# Interface mutations in a minibinder against a bacterial receiver domain

The target is a bacterial protein containing a cyclic-phosphate processing receiver domain. The site spans a helical face, a neighboring strand and nearby loops, and mixes hydrophobic side chains with charged ones, notably arginines. The binder is a helical miniprotein of 94 residues.

Target sequence: MKVFLDDTRATPEGWERVYRVSEAIELLRTGAVELISLDYHLGDAEQGTGLDVLLWIEQAVRDSDFCPPVIRVHSDHRRGRAQMLEKLDVIQHSVHKSRNQ

Starting binder sequence: MSEKELIDEVSDLMTNVLVYMTYSNYSVEEGSLIIRELIKLQESDDEDKKFLKKFKKLLKKYMKESEILKVVKENFSDEEKKVVKEFLKVVFSN

Predicted starting complex, target first:
């Protein structure tokens, strides 16, 4: 399953669209997500950002044997993209450490 | 679509290609170095033209065109593949 977290852009062909952080996390919990693409800004009314999905993934890898999907980011916000990349670096180290156990 | 929007889309796409490569093709240490360079690039206040010039330098420093094309062929859509191929002609040819 390919998941697209975005509130405005057109959904790529063959992808599942979600609008909210909580919806993305629910799909990730199923273990069926192979690829996820995260927007940073999801609107201001109801929730945080795509970074919140990455924070959940980091915690899941740390606390369990959660196997994260391939993670993409898509944003026109450079600082938000940088924050997401920093978290991807942390997740990569956590996955490497878990696999070496 | 404005020129700025086009540059941003190419930059997003190439960032995702590079991130994927750090998961699959590099040691954790090498991947982290590349990701940290991408972070510095994203945090700069450079205008689009200067940003793109720095992005091209980063690609040339750490990557081979053949490695990028293999990843894109295997893991990205046909439309994304076309965009990457056109961009790489600018980066790796004169």
């Amino acid at each position: 399953m390919k998941v697209f977290l975005d509130d405005t852009r057109a959904t790529p062909e063959g992808w599942e669209r979600v609008y909210r952080v909580s919806e993305a996390i629910e799909l990730l919990r199923t273990g069926a997500v192979e690829l996820i693409s995260l927007d940073y800004h999801l609107g201001d009314a109801e929730q945080g950002t795509g970074l919140d999905v990455l924070l959940w993934i980091e915690q899941a890898v740390r606390d369990s044997d959660f196997c994260p999907p391939v993670i993409r980011v898509h944003s026109d916000h450079r600082r938000g993209r940088a924050q997401m990349l920093e978290k991807l670096d942390v997740i990569q180290h956590s996955v490497h450490k878990s696999r070496n156990q | 679509m404005s020129e700025k929007e086009l540059i941003d889309e190419v930059s997003d796409l190439m960032t995702n290609v590079l991130v994927y490569m750090t998961y699959s093709n590099y040691s954790v240490e090498e991947g982290s170095l590349i990701i940290r360079e991408l972070i510095k690039l994203q945090e700069s206040d450079d205008e689009d033209k200067k940003f793109l010039k720095k992005f091209k330098k980063l690609l040339k420093k750490y990557m081979k065109e053949s490695e990028i094309l293999k990843v894109v062929k295997e893991n990205f859509s046909d439309e994304e593949k076309k965009v990457v191929k056109e961009f790489l002609k600018v980066v790796f040819s004169n």

Every structure and effect on binding described here comes from calculation rather than experiment.

In the starting complex, binder helix 1 follows the target strand, with binder D12 and N16 hydrogen bonding to the backbone of target S75 and V73, respectively. Binder helix 2 lies along the helical face, where its I35 and I39 cover target L85. The following loop and the start of helix 3 gather around target R78. Each candidate is made from the best design so far and compared with it.

## Edges of the interface

The first candidate carries D8K in binder helix 1, and predicted binding is essentially unchanged. The original aspartate only grazes target D76 and R81. The lysine forms a salt bridge with target D76, and binder S11 gains a hydrogen bond to target R81. However, the new positive charge also sits near target R9, which may offset these gains. The mutation is not kept.

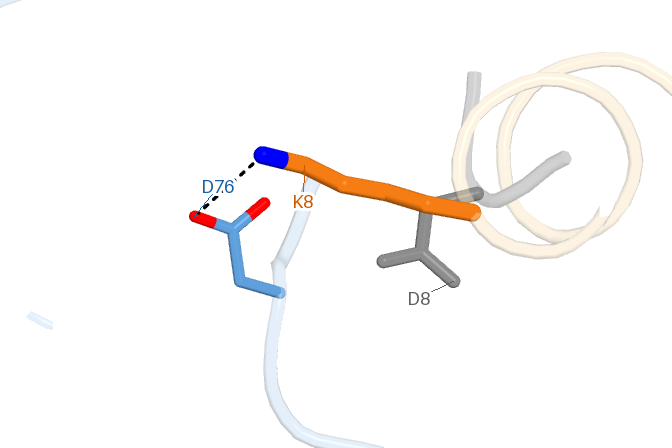
Binder mutation D8K beside target D76, with the old side chain in gray, the new one in orange and the target in blue. Throughout, dashed lines are the polar contacts of just the one model drawn; the text counts only contacts that most of the models share.

Y23R, farther along helix 1, is expected neither to help nor to hurt. The tyrosine rests against target Q92, whereas the arginine lies against target V70 and approaches the like charge of target R99. The candidate appears to trade one contact for another without net benefit, and the tyrosine stays.

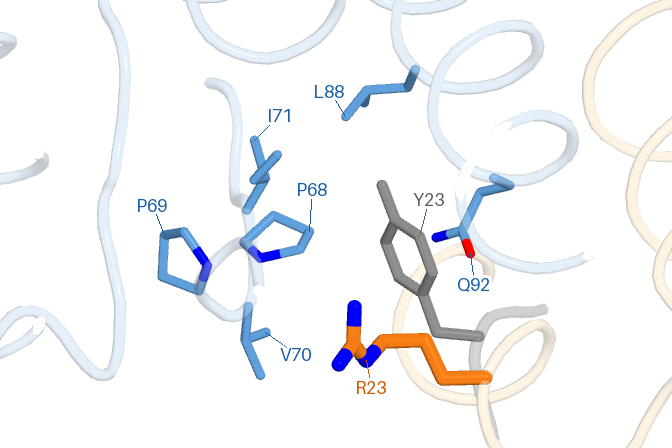
Binder mutation Y23R with target residues including V70, I71, L88 and Q92.

The calculation is about indifferent to L52Y in helix 3. Neither leucine nor tyrosine makes a lasting contact with the target, so the added ring and hydroxyl have no evident partner across the interface. This mutation is also set aside.

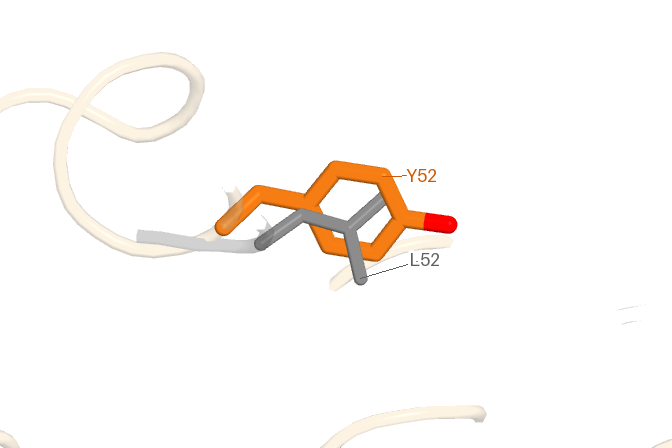
Binder mutation L52Y, with no target residue near enough to be drawn.

With E43L at the end of helix 2, predicted binding again stays about level. The glutamate touches target A82, and the leucine keeps that contact while also reaching target R79. A little extra nonpolar contact at this edge seems to be worth little, and the starting binder remains the best design so far.

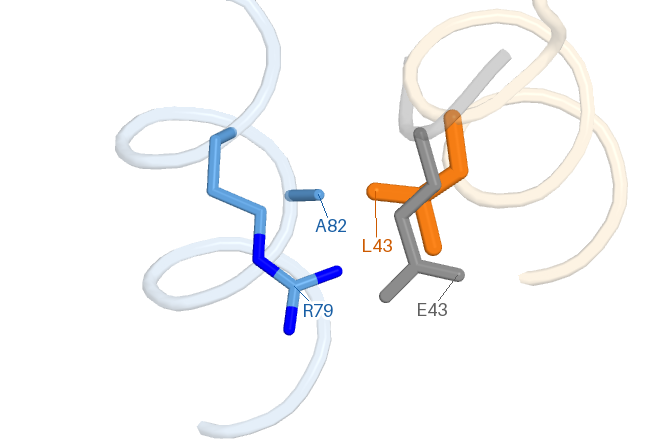
Binder mutation E43L next to target R79 and A82.

## Helix 2 against the helical face

A candidate combining S32D, I35V and L38Y is predicted to destabilize the complex severely. Beforehand, binder S32 hydrogen bonds to target D89, binder I35 lies across target L85 and D89, and binder L38 just reaches target L85. The mutant cannot be placed reliably on the target, so its contacts are unknown. An aspartate facing target D89 could be repelled, and a tyrosine could crowd target L85, but the effects cannot be separated. The candidate is dropped.

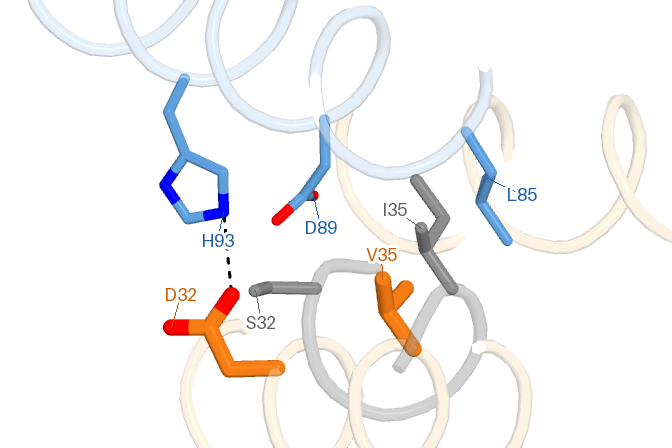
Binder mutations I35V and S32D with target L85, D89 and H93.

Pairing I35V with Q42F leaves predicted binding about where it was. The shorter valine draws back from target L85 and D89. The phenylalanine keeps the glutamine's contacts with target R78, R81 and A82 and adds target L85, but cannot form its hydrogen bond to target R81. Gains and losses may cancel, and neither mutation is kept. The result also suggests that I35V alone does not account for the previous large loss.

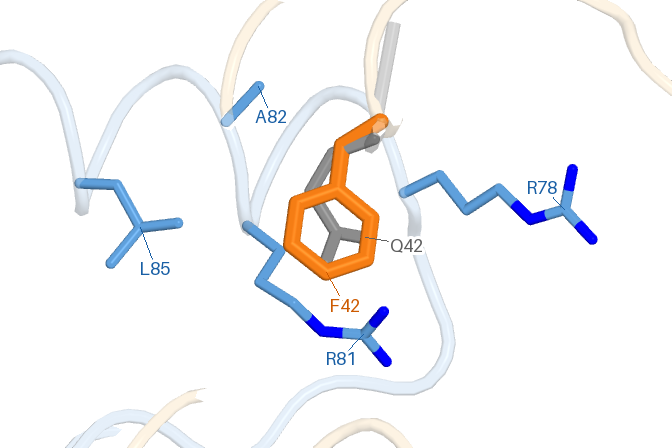
Binder mutation Q42F among target R78, R81, A82 and L85.

The candidate with D8N in helix 1 and V28I in helix 2 is expected to be a stronger binder. Where the aspartate made only glancing contact, the asparagine hydrogen bonds to target D76 and R81, and it removes a negative charge near that acidic residue. The isoleucine, larger than valine by a carbon, keeps the contacts with target H93 and H96 and extends to target Q92. Either mutation could contribute, and both are carried forward.

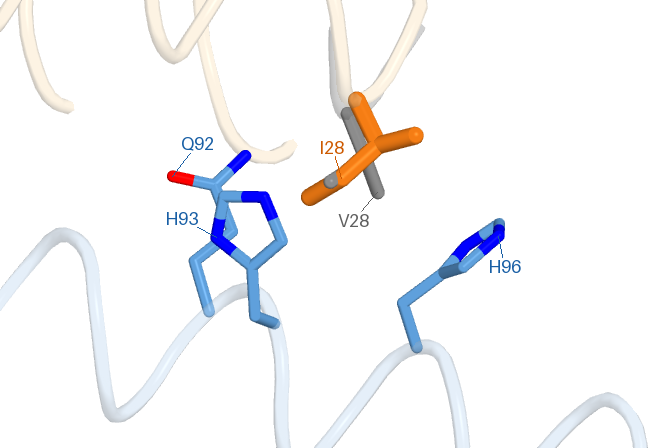
Binder mutation V28I against target Q92, H93 and H96.

## Helix 1 and the start of helix 2

Together, E9Q, Y23F and E79I are favored by the calculation. Binder position 9 in helix 1 and position 79 in a loop have no persistent target contact before or after, and the phenylalanine at position 23 rests on target Q92 as the tyrosine did. The contacts therefore do not explain the gain, and no single mutation can be credited. All three join the best design so far.

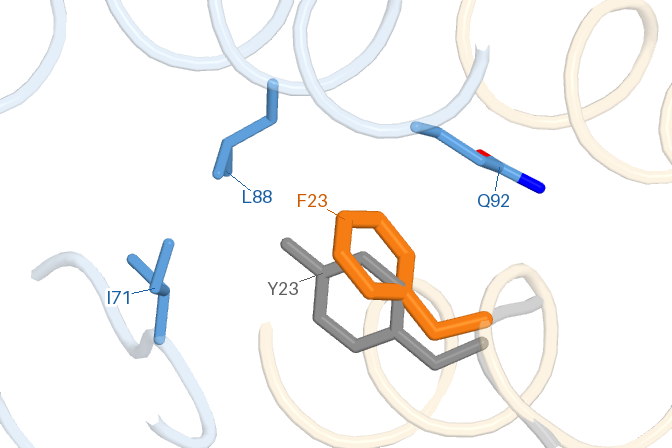
Binder mutation Y23F near target I71, L88 and Q92.

M21F, in helix 1, is predicted to stabilize the complex greatly. Neither side chain holds a contact with the target, but the surrounding interface shifts. Binder D12 gains a salt bridge with target R9, binder L38 settles onto target L85, and binder N8 lies against target D76. Meanwhile, the hydrogen bonds from binder N8 to target R81 and from the binder T22 backbone to target Q92 disappear, as does the contact of binder Y20 with target V70. One possible reading is that the rigid ring alters packing within the binder and thereby how its helices meet the target. The mutation is carried forward.

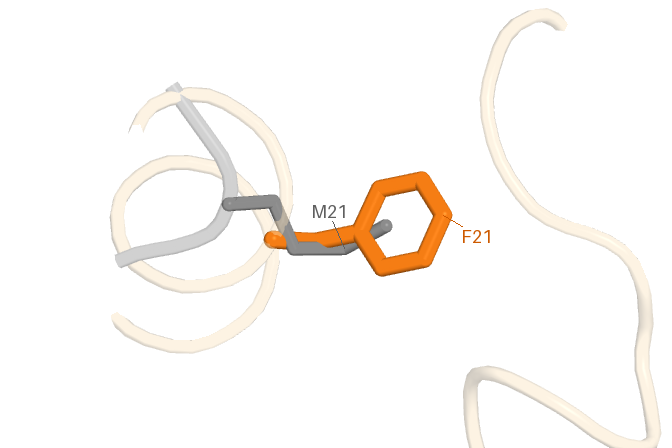
Binder mutation M21F, with no target residue close enough to appear.

At the start of helix 2, I28Y is expected to hurt substantially. The isoleucine touches target Q92, H93 and H96, whereas the tyrosine retains only the histidines. Farther away, binder S44 loses its backbone hydrogen bond to target R78, and binder D78 loses its contacts with target W15 and R72. The ring may be too bulky here and displace the binder as a whole. The isoleucine is retained.

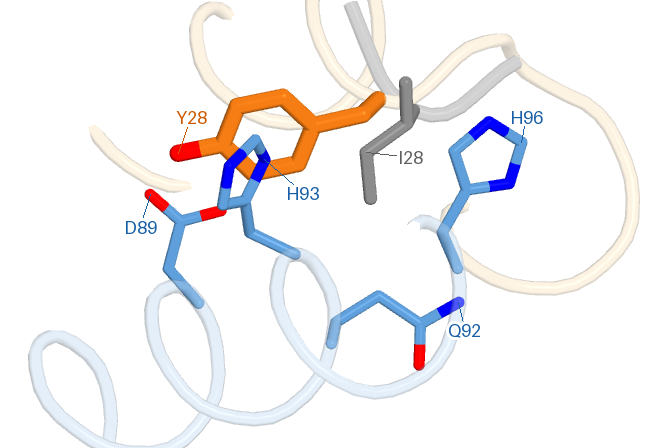
Binder mutation I28Y with target D89, Q92, H93 and H96.

Predicted binding is weaker with I28V, which restores the starting residue. The valine reaches the same target residues as the isoleucine, although contacts elsewhere lapse, including the salt bridge from binder D12 to target R9. This candidate isolates position 28 and supports a role for V28I in the earlier gain. With both a smaller and a larger side chain disfavored, isoleucine appears to fill the space best of the three, and it stays.

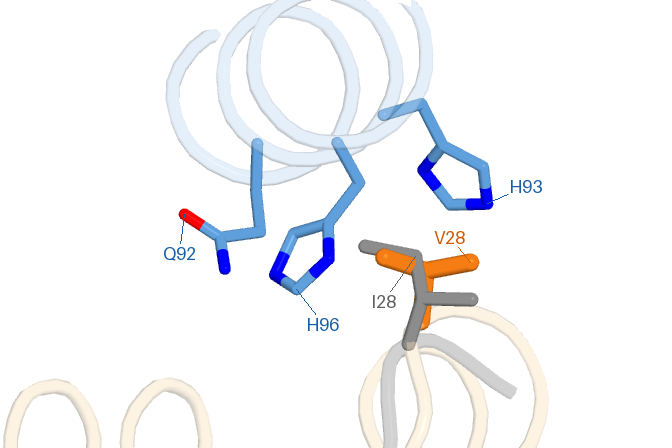
Binder mutation I28V facing target Q92, H93 and H96.

## Target R78 and the adjoining helices

F51R in helix 3 is strongly disfavored by the calculation. The phenylalanine lies against target R78, whose flat, positively charged end is a good partner for an aromatic ring. No dependable binding arrangement emerges for the mutant. The likely reason is that it replaces this pairing with adjacent positive charges, and the mutation is rejected.

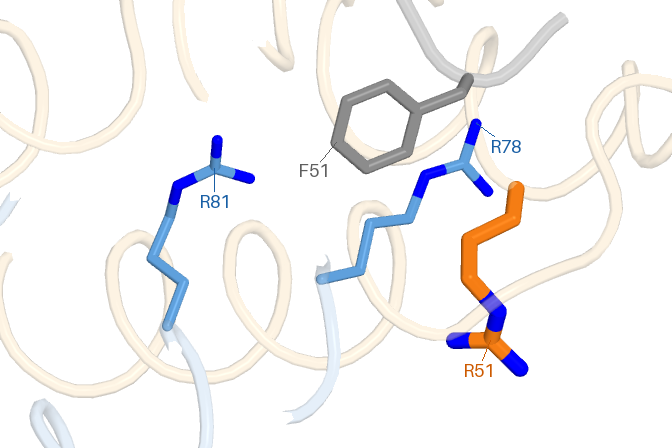
Binder mutation F51R, overlaid on the earlier design's pose, with target R78 and R81.

The candidate carrying N8D, I28V and I39T is expected to be a much weaker binder. The aspartate still touches target D76 but brings a like charge to it, and the valine keeps the isoleucine's partners. At binder position 39, the small polar threonine gives up target L85 and E86 and touches target A82 instead. The loss exceeds that of I28V alone, suggesting an added cost from charge repulsion, poorer cover of target L85, or both. None of these mutations is kept.

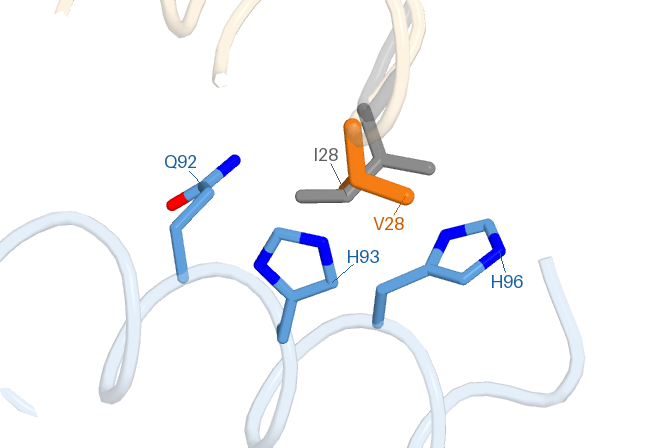
Binder mutation I28V beside target Q92, H93 and H96.

S44W, in the loop after helix 2, makes predicted binding far weaker. The serine hydrogen bonds to target R78 through its backbone, while the tryptophan variant has no trustworthy placement. Because tryptophan has the same backbone groups, its bulk may instead distort the loop or obstruct the approach to the arginine. The serine remains.

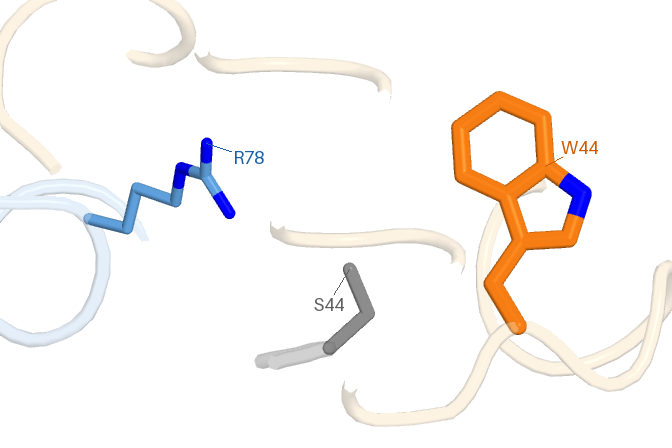
Binder mutation S44W, superimposed on the earlier design's pose, next to target R78.

The combination of V19F, I28L and F51E is predicted to destabilize the complex sharply. In the best design so far, binder V19 brushes target L85 and L88, binder I28 meets target Q92, H93 and H96, and binder F51 rests on target R78. The mutant's position is too uncertain to assign contacts or single out a cause. Since glutamate could in principle pair with an arginine, the result is compatible with a need for the ring at position 51, but crowding at position 19 or the altered branching at position 28 could also be responsible. The candidate is discarded.

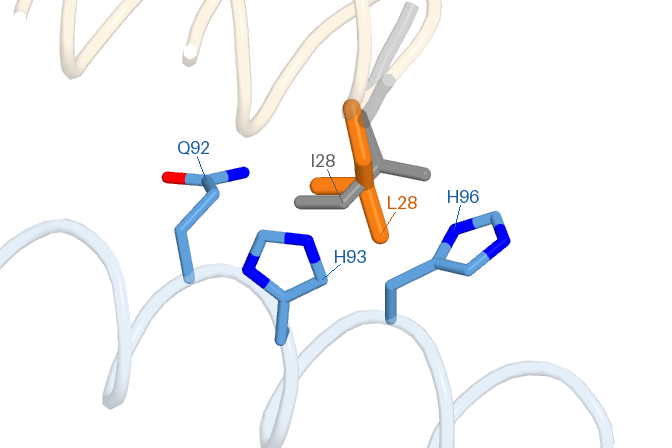
Binder mutation I28L with target Q92, H93 and H96.

## Polar contacts with target D89 and the strand

S32N in helix 2 is expected to hurt considerably. Both serine and asparagine hydrogen bond to target D89, so the local contact does not explain the loss. Elsewhere the binder gains contacts with target R79 but loses those of its N8 with target D76, its D12 with target R9 and its S44 with target R78. The longer side chain may keep its bond only by shifting the binder, and it is not adopted.

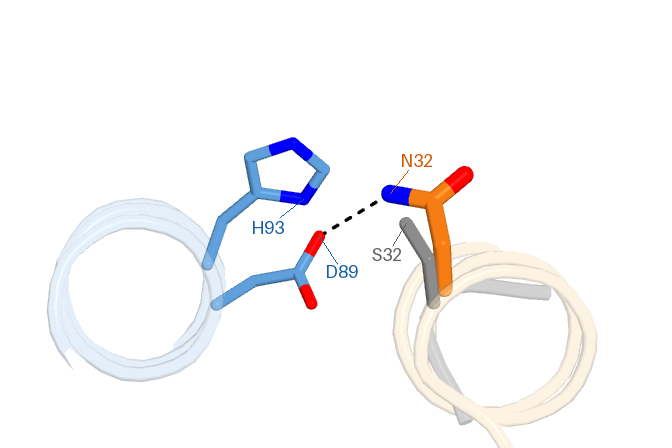
Binder mutation S32N near target D89 and H93.

N16D in helix 1 is heavily disfavored by the calculation. Like the asparagine, the aspartate lies against target R72 and hydrogen bonds to the backbone of target V73, and it adds a salt bridge with that arginine. However, the links from binder D12 to target R9 and from binder S44 to target R78 are lost. A partly buried charge may cost more than the salt bridge returns, and aspartate lacks the amide's ability to donate a hydrogen bond. The asparagine stays.

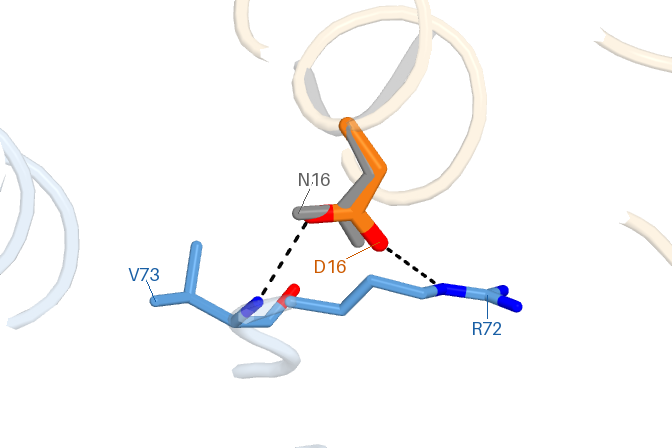
Binder mutation N16D against target R72 and V73.

## The interface as a whole

The best design overall is the M21F candidate, which carries D8N, E9Q, M21F, Y23F, V28I and E79I. Its predicted binding is far stronger than that of the starting binder, and its interface is modelled with confidence.

Final binder sequence: MSEKELINQVSDLMTNVLVYFTFSNYSIEEGSLIIRELIKLQESDDEDKKFLKKFKKLLKKYMKESEILKVVKENFSDIEKKVVKEFLKVVFSN

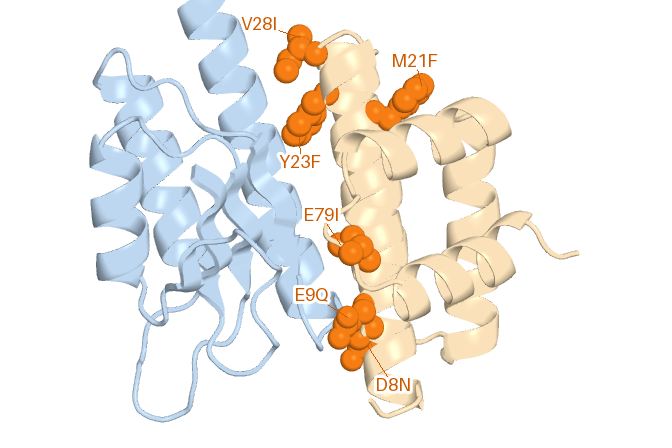
The final complex, with the target in pale blue, the binder in pale orange and the side chains that differ from the start as orange spheres.

Along the target strand and nearby loops, the predictions favor a neutral amide at binder position 16. The preferred design also has N8 against target D76 and D12 bridging target R9 and R81, although N8 is changed only alongside other mutations and D12 is never varied. Behind this surface, phenylalanine at binder position 21 is strongly favored despite making no steady target contact.

On the helical face, the predictions favor isoleucine at binder position 28 against target Q92, H93 and H96, and a small serine at position 32 opposite target D89. Aliphatic side chains at binder positions 35, 38 and 39 cover target L85. Around target R78, the favored arrangement combines the binder's aromatic F51, acidic D48 and a loop with a small residue at position 44.

The calculations argue against extra bulk at binder positions 28, 32 and 44, and against a charged replacement for N16 or F51. They also caution against adding salt bridges for their own sake, since neither D8K nor N16D improves predicted binding. Side chains that fit the available space and preserve the surrounding contacts are expected to serve this target better.